# Side-chain changes in an antibody Fv against a GNAT acetyltransferase

Target, a GNAT family acetyltransferase from Bacillota (possibly a single domain): MKKLLDTCLAHFKLRFAEIEDVSLILSFIKELADYEKMLSEVVATEEDLRRSLFEQKTAEVIIGEYKNEPIAFALFFHNFSTFLGRPGIYLEDLYVKPEMRGKGMGKIILSYMAKLAIDRKCGRLE

Starting Fv: VH: QVQLQESGPGLVKPSQTLSLTCSFSGFSLTNKRNDVGWIRQPSGKGLEWLAHIKSDGTTNYNPSLKSRLTISKDTSKNQVSLKITSVTAADTAVYFCARLLHLLDFFDSWGQGTLVTVSS VL: DIQMTQSTSSLSASVGDRVTITCRASQSIDGSLNWYQQKPGKAVKLLIYWADKLQSGVPSRFSGSGSGTDYTLTISSLQQEDFATYFCQQTFDLPFTFGQGTKLEIK

Folding the sequences together gives this model.
């Protein structure tokens, strides 16, 4: 059962990705790369993502859904600040489909990341 | 250029089935961004959304007419069809088809409309 | 169902006037509001989507505003070709619903 989190924008909900989302995550990565004209540099496979994200758990993914359709993702991982003595969150990718931009969804995802950093007692969000 | 054109029978007798076809060009239902919908306008009245169909074949119907409506598509022919069963004089209207942008949910291109009259 | 109300059914104005057309939703629709223009014998034309975003090819004299339940379409300097009927439409929830229209006529 997927745990959906409401946001301040009606019909826009967030959830953590699950192993069934591997193909979706790869499609988002390719869309982001294509938008930046770097698609040919994407060498990751579904097997790579399954292993790294869900078996080894080296990073986490949040999916943004609008009217029950995935239209955004954020990929992040923990790092550590030696001066703070606390973990941090490093946001590697944040992508909202171009047609859904201008509705504040990126800002909503960033706000959730900030809340998550606080809840996990992180000292910084990057 | 996106273009849509409706075709229909013009005149339909009460209790019969009204069949409408939307033929379009400049976009394709193979692209998930494109949905196609039907809207009608009775003479001198406002617009009423009837139904739309998505590229994946899922459908939404106006609940006020739901049991009487069937929307279908033929992606290879760039056509969407609407059937309304058991018509009455209340179904007399101009019928429009329009492209509905998926998830954004606005109708960015409309056909010219086709008048359908239900009369004995 | 969400009812959309355009309280003015007909409005007279002259070329050059600033015109405002209003639309009210029966509940908050979070800016999920579109404006359309209809002229006799012509295809309906989208003007504004998501309350305030101007559709490509629509003159900049058209603008939209509003939030919650109350929305407006503004024509800053009315032109001869702007005499038409204007409809608002909510796209927040199904069924999609339209206002009854506001006919803009030559004074």
């Amino acid at each position: 059962m997927k745990k959906l989190l409401d946001t301040c924008l009606a019909h826009f909900k967030l959830r953590f990705a699950e192993i069934e989302d591997v193909s979706l995550i790869l499609s988002f990565i390719k869309e982001l790369a294509d938008y930046e004209k770097m698609l040919s540099e994407v060498v990751a496979t579904e097997e790579d993502l399954r292993r790294s994200l869900f078996e080894q758990k080296t990073a986490e993914v949040i999916i943004g859904e609008y009217k029950n359709e995935p239209i955004a993702f954020a990929l992040f991982f923990h790092n550590f600040s030696t001066f703070l003595g606390r973990p941090g969150i490093y946001l590697e990718d944040l992508y909202v489909k171009p047609e859904m931009r201008g509705k504040g969804m990126g800002k909503i995802i960033l706000s959730y990341m900030a809340k998550l950093a606080i809840d996990r007692k992180c000292g910084r969000l990057e | 250029q996106v273009q849509l054109q409706e075709s229909g029978p013009g005149l339909v007798k009460p209790s019969q089935t009204l069949s409408l076809t939307c033929s379009f060009s400049g976009f394709s239902l193979t692209n998930k961004r494109n949905d196609v919908g039907w809207i009608r306008q009775p003479s001198g009245k406002g617009l009423e959304w009837l139904a739309h169909i998505k590229s994946d074949g899922t459908t939404n119907y106006n609940p006020s007419l739901k049991s009487r409506l069937t929307i279908s598509k033929d992606t290879s022919k760039n056509q969407v069809s609407l059937k309304i069963t058991s018509v009455t004089a209340a179904d007399t209207a101009v019928y429009f088809c329009a492209r509905l942008l998926h998830l954004l949910d606005f109708f960015d291109s409309w056909g010219q409309g086709t008048l359908v009259t239900v009369s004995s | 169902d969400i009812q959309m109300t355009q309280s003015t059914s007909s409005l007279s104005a002259s070329v050059g006037d600033r015109v405002t057309i209003t639309c009210r939703a029966s509940q908050s629709i979070d800016g999920s509001l579109n404006w359309y223009q209809q002229k006799p014998g012509k295809a309906v034309k989208l003007l504004i989507y998501w309350a305030d975003k101007l559709q490509s090819g629509v003159p900049s004299r058209f603008s939209g505003s509003g939030s919650g339940t109350d929305y407006t379409l503004t024509i800053s300097s009315l032109q001869q070709e702007d005499f038409a009927t204007y409809f608002c439409q909510q796209t927040f929830d199904l069924p999609f619903t339209f206002g009854q229209g506001t006919k803009l006529e030559i004074k």

Numbering is sequential along each chain and follows no antibody scheme. Binder residues are marked VH or VL, and unmarked residues belong to the target. All structures and outcomes were computed, and none was measured in an assay.

The site consisted largely of loops, alongside Glu69 on a strand and the helical Glu99 and Met100. In the starting model, CDR-H3 lay against Lys67, Glu69, Glu99 and Met100, and CDR-H1 reached Glu99. CDR-L3 met Ala10, His11 and Lys67, while CDR-L2 rested on Lys103. Each step changed the template, meaning the best design so far.

## Step 1: VL Asp93 to Pro

With VL Asp93 changed to Pro, predicted binding fell far below the template's. This CDR-L3 aspartate had hydrogen-bonded to His11, and the variant could not be placed reliably on the target. Proline offers no equivalent bond and restricts the backbone, either of which may have mattered.

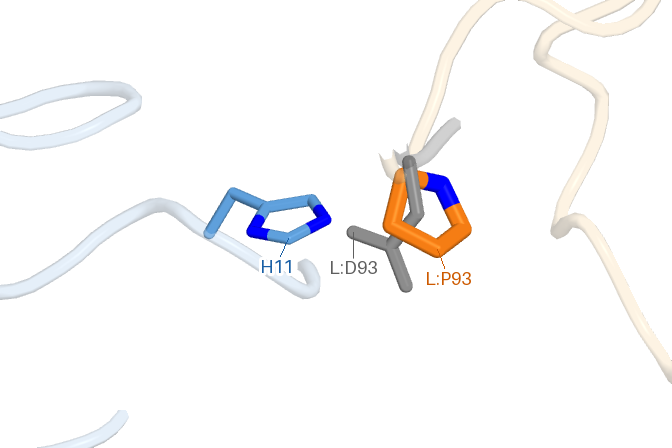
VL Asp93 to Pro, laid onto the template's pose, with the old side chain gray, the new one orange and target His11 blue. In every panel, a dashed line is a polar contact in that particular model; the text counts only contacts that most of the models share.

## Step 2: VL Asp93 to Asn

The complex carrying VL Asp93 to Asn was predicted to be much weaker than the template's. No dependable pose emerged. Asparagine keeps aspartate's shape without its charge, so the starting interface may have relied on a carboxylate facing His11.

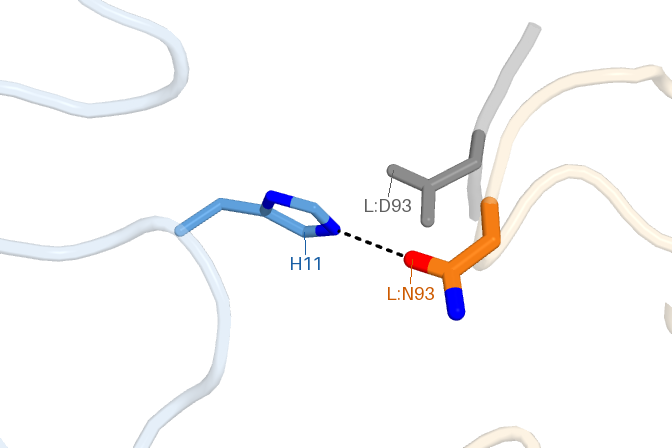
VL Asp93 to Asn, beside target His11.

## Step 3: VH Leu103 to Lys

The VH Leu103 to Lys variant was expected to bind far less tightly than the template. The CDR-H3 leucine had packed against Glu69 and Met100, whereas lysine left the pose uncertain. Despite the nearby acid, stripping water from a charged amine probably cost more than it returned.

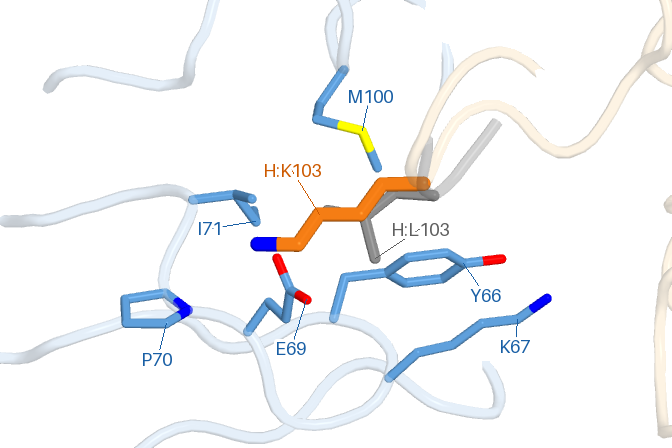
VH Leu103 to Lys, laid onto the template's pose near target Lys67, Glu69 and Met100.

## Step 4: VL Asp30 to Thr

Modelled binding dropped sharply from the template's level after VL Asp30 to Thr. The CDR-L1 aspartate had only grazed Ala10, yet the variant had no convincing pose. That faint contact did not explain so large a loss.

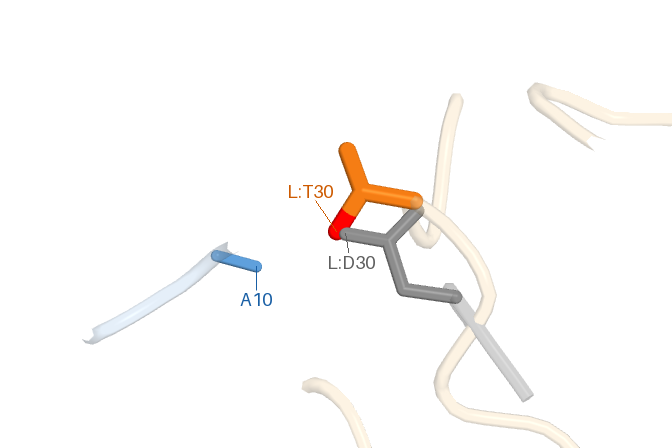
VL Asp30 to Thr, beside target Ala10.

## Step 5: VL Ser32 to Glu

With VL Ser32 to Glu, the computed complex was far tighter, and this variant replaced the starting design as the template. The CDR-L1 serine had scarcely reached Tyr66. Glutamate hydrogen-bonded to it and formed a salt bridge with Lys67, apparently supplying both reach and complementary charge.

Elsewhere, VL Asp30 gained a backbone hydrogen bond to Lys103, and VL Lys53 settled against Gly102 and bonded to its backbone. VH Leu104 lost its packing on Glu99, and VL Asp93 its bond to His11.

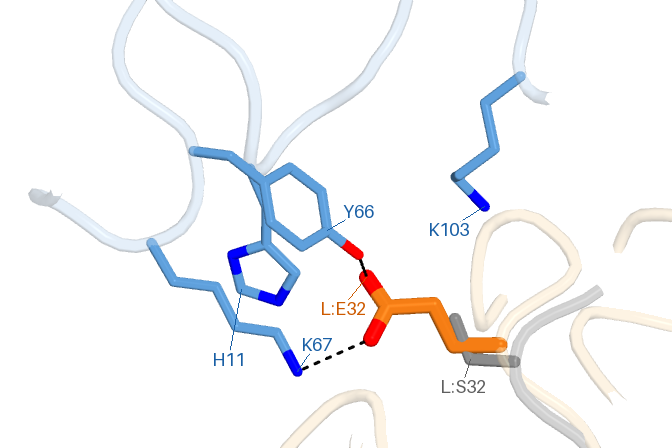
VL Ser32 to Glu, among target His11, Tyr66, Lys67 and Lys103.

## Step 6: VH Leu103 to Gly

The VH Leu103 to Gly variant was predicted to bind much more weakly than the new template. The side chain that had covered Glu69 and Met100 was gone, and no reliable pose remained. Lost packing and a more flexible loop were both plausible causes.

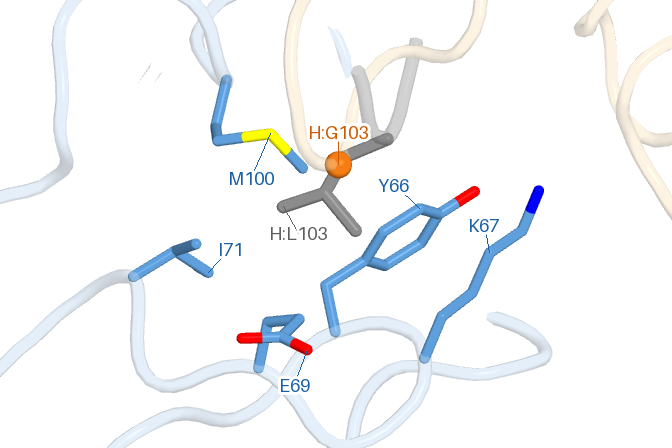
VH Leu103 to Gly, near target Lys67, Glu69 and Met100.

## Step 7: VL Trp50 to Gln

In the model, VL Trp50 to Gln moved binding steeply downward from the template. The CDR-L2 indole had lain against Met100 and Lys103, while glutamine merely brushed Glu99 and Lys103. VL Asp30 also lost its hydrogen bonds to Ala10 and Lys103, and VH His102 its packing on Glu69. Gains elsewhere, including a salt bridge from VL Glu32 to Lys103, seemingly could not replace a broad ring against nonpolar side-chain atoms.

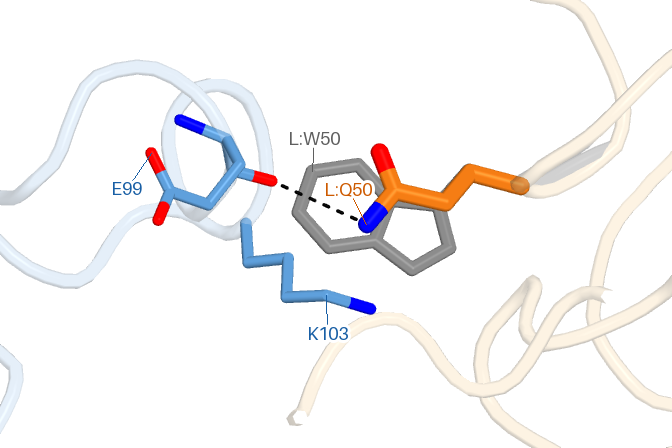
VL Trp50 to Gln near target Glu99 and Lys103, with the template laid onto the new pose.

## Step 8: VL Asp93 to Ser

The complex bearing VL Asp93 to Ser was computed to be about as tight as that of the template, which was retained. Serine made no lasting target contact, while VH Arg33 gained packing and a salt bridge with Glu99. In this template the aspartate only skimmed His11, which may explain why it was more dispensable than at the start.

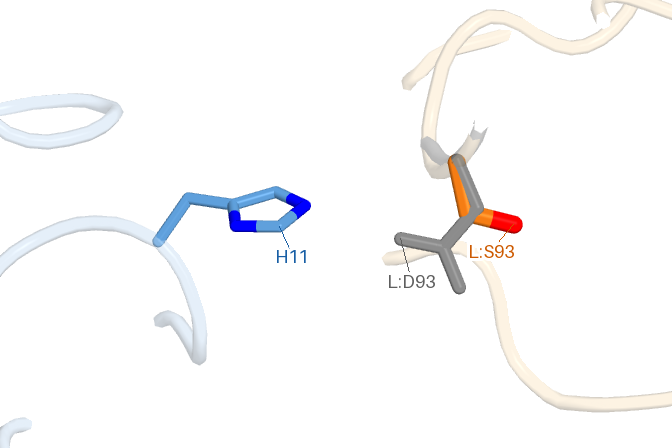
VL Asp93 to Ser, beside target His11.

## Step 9: VL Thr91 to Gly

The VL Thr91 to Gly variant was predicted to bind more tightly and became the template. This CDR-L3 position kept its backbone hydrogen bond to Lys67, which required no side chain. VL Asp93 recovered its bond to His11, and VH Arg33 packed against Glu99. Removing the branched threonine may have let the loops settle more closely.

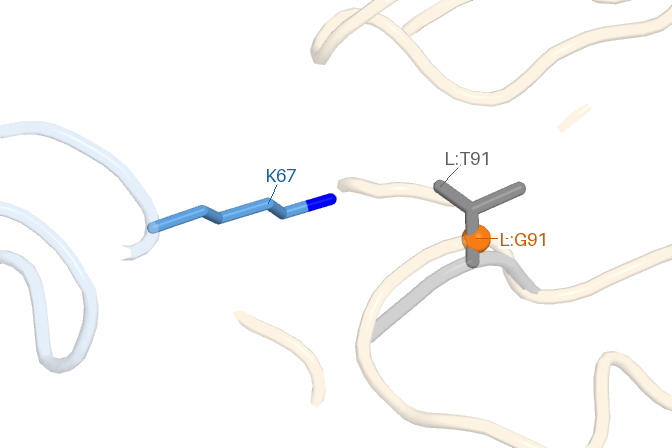
VL Thr91 to Gly, beside target Lys67.

## Step 10: VH Leu104 to Gln

Modelled binding rose above the template's after VH Leu104 to Gln, and the change was carried forward. The CDR-H3 leucine had made only glancing contact with Glu99. Glutamine packed against that residue and hydrogen-bonded to its backbone, suggesting that an amide suited this polar surface better.

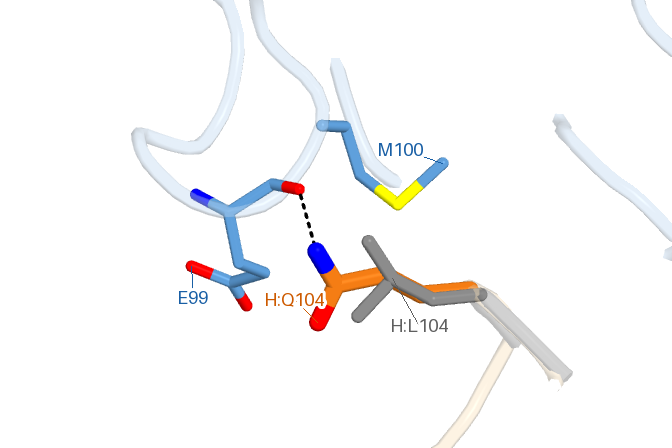
VH Leu104 to Gln, near target Glu99 and Met100.

## Step 11: VH Arg33 to Asn

With VH Arg33 to Asn, the predicted complex was about as tight as before, and the template stood. The CDR-H1 arginine had rested on Glu99, which asparagine hardly reached. The hydrogen bonds from VH Gln104 to Glu99 and from VL Asp30 to Lys103 also disappeared, so neither appeared indispensable.

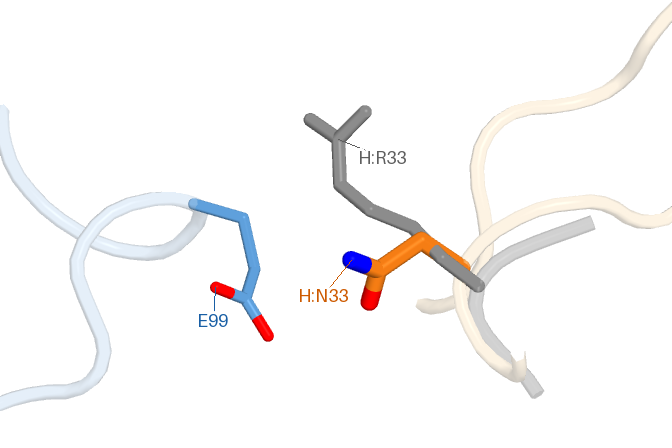
VH Arg33 to Asn, beside target Glu99.

## Step 12: VL Asp30 to His

The VL Asp30 to His variant was expected to bind less tightly than the template. By now the aspartate packed against Leu9, hydrogen-bonded to the Ala10 backbone and used its own backbone to bond to Lys103. Histidine only packed against Ala10, and the hydrogen bonds from VH Leu103 to Lys67 and from VL Lys53 to Gly102 were lost. Together with the threonine result, this suggested a preference for a short acidic side chain.

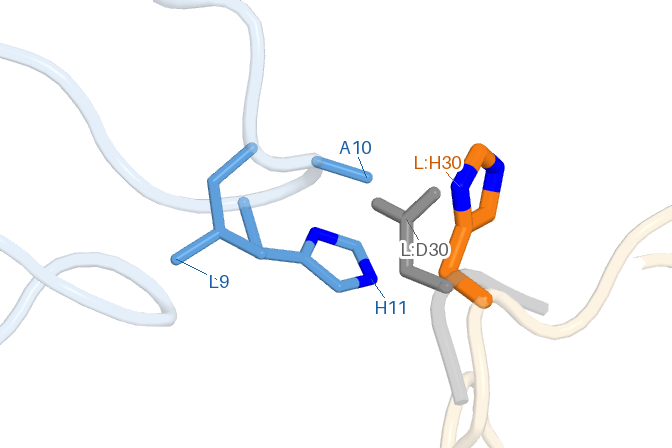
VL Asp30 to His, near target Leu9, Ala10 and His11.

## Step 13: VL Phe92 to Arg

Computed binding declined relative to the template after VL Phe92 to Arg. This CDR-L3 position kept its backbone hydrogen bond to His11 but no longer packed against Ala10 and His11. VL Asp30 lost its hold on Leu9 and Ala10, and VH Leu103 its bond to Lys67. New salt bridges, from VH Lys54 to Glu69 and from VL Glu32 to Lys103, apparently did not compensate.

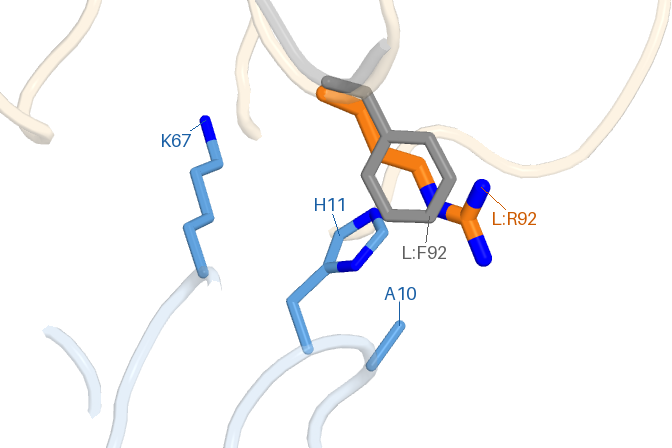
VL Phe92 to Arg, near target Ala10, His11 and Lys67.

## Step 14: VH Leu103 to Trp

The complex carrying VH Leu103 to Trp was predicted to be far weaker than the template's. Leucine had packed against Glu69 and made a backbone hydrogen bond to Lys67. Tryptophan gave up that bond, formed one to Glu69, and spread across Glu69, Ile71, Lys97, Glu99 and Met100. These wider contacts did not account for the loss, although the bulky ring may have strained the loop.

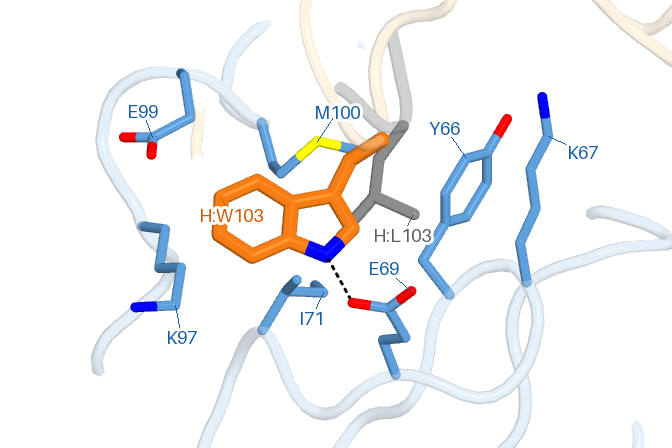
VH Leu103 to Trp, among target Lys67, Glu69, Ile71, Lys97, Glu99 and Met100.

## The resulting design

The best design of the series combined VL Ser32 to Glu, VL Thr91 to Gly and VH Leu104 to Gln, and was predicted to bind far more tightly than the start.

Final Fv: VH: QVQLQESGPGLVKPSQTLSLTCSFSGFSLTNKRNDVGWIRQPSGKGLEWLAHIKSDGTTNYNPSLKSRLTISKDTSKNQVSLKITSVTAADTAVYFCARLLHLQDFFDSWGQGTLVTVSS VL: DIQMTQSTSSLSASVGDRVTITCRASQSIDGELNWYQQKPGKAVKLLIYWADKLQSGVPSRFSGSGSGTDYTLTISSLQQEDFATYFCQQGFDLPFTFGQGTKLEIK

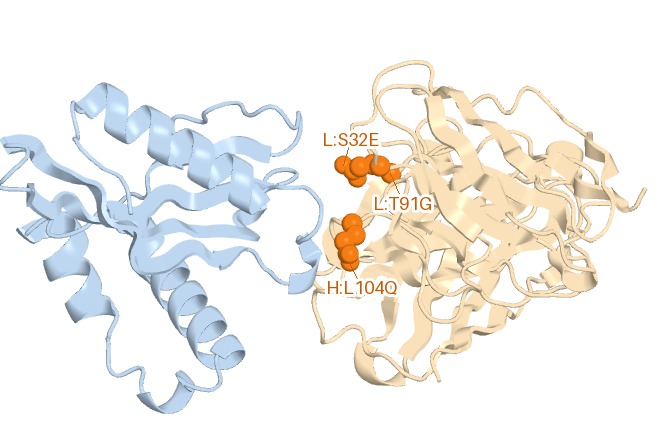
The final complex, with the target pale blue, the binder pale orange and the side chains that differ from the start as orange spheres.

## What the target favored

The predictions favored acidic partners for Lys67, namely VH Asp105, which was never varied, and VL Glu32, which also reached Tyr66. They favored aromatic packing from VL Trp50 on Met100 and Lys103 and from VL Phe92 on Ala10 and His11, a short acid at VL position 30, and a medium-sized aliphatic residue at VH position 103. Glycine at VL position 91 and glutamine at VH position 104 each added predicted affinity.

VH position 33 tolerated asparagine, and VL position 93 tolerated serine with VL Glu32 present, although proline and asparagine there had fared badly in the starting design. The predictions argued against trading the aromatic rings for polar side chains, replacing VL Asp30, or making VH position 103 charged, minimal or bulky, even where new contacts appeared.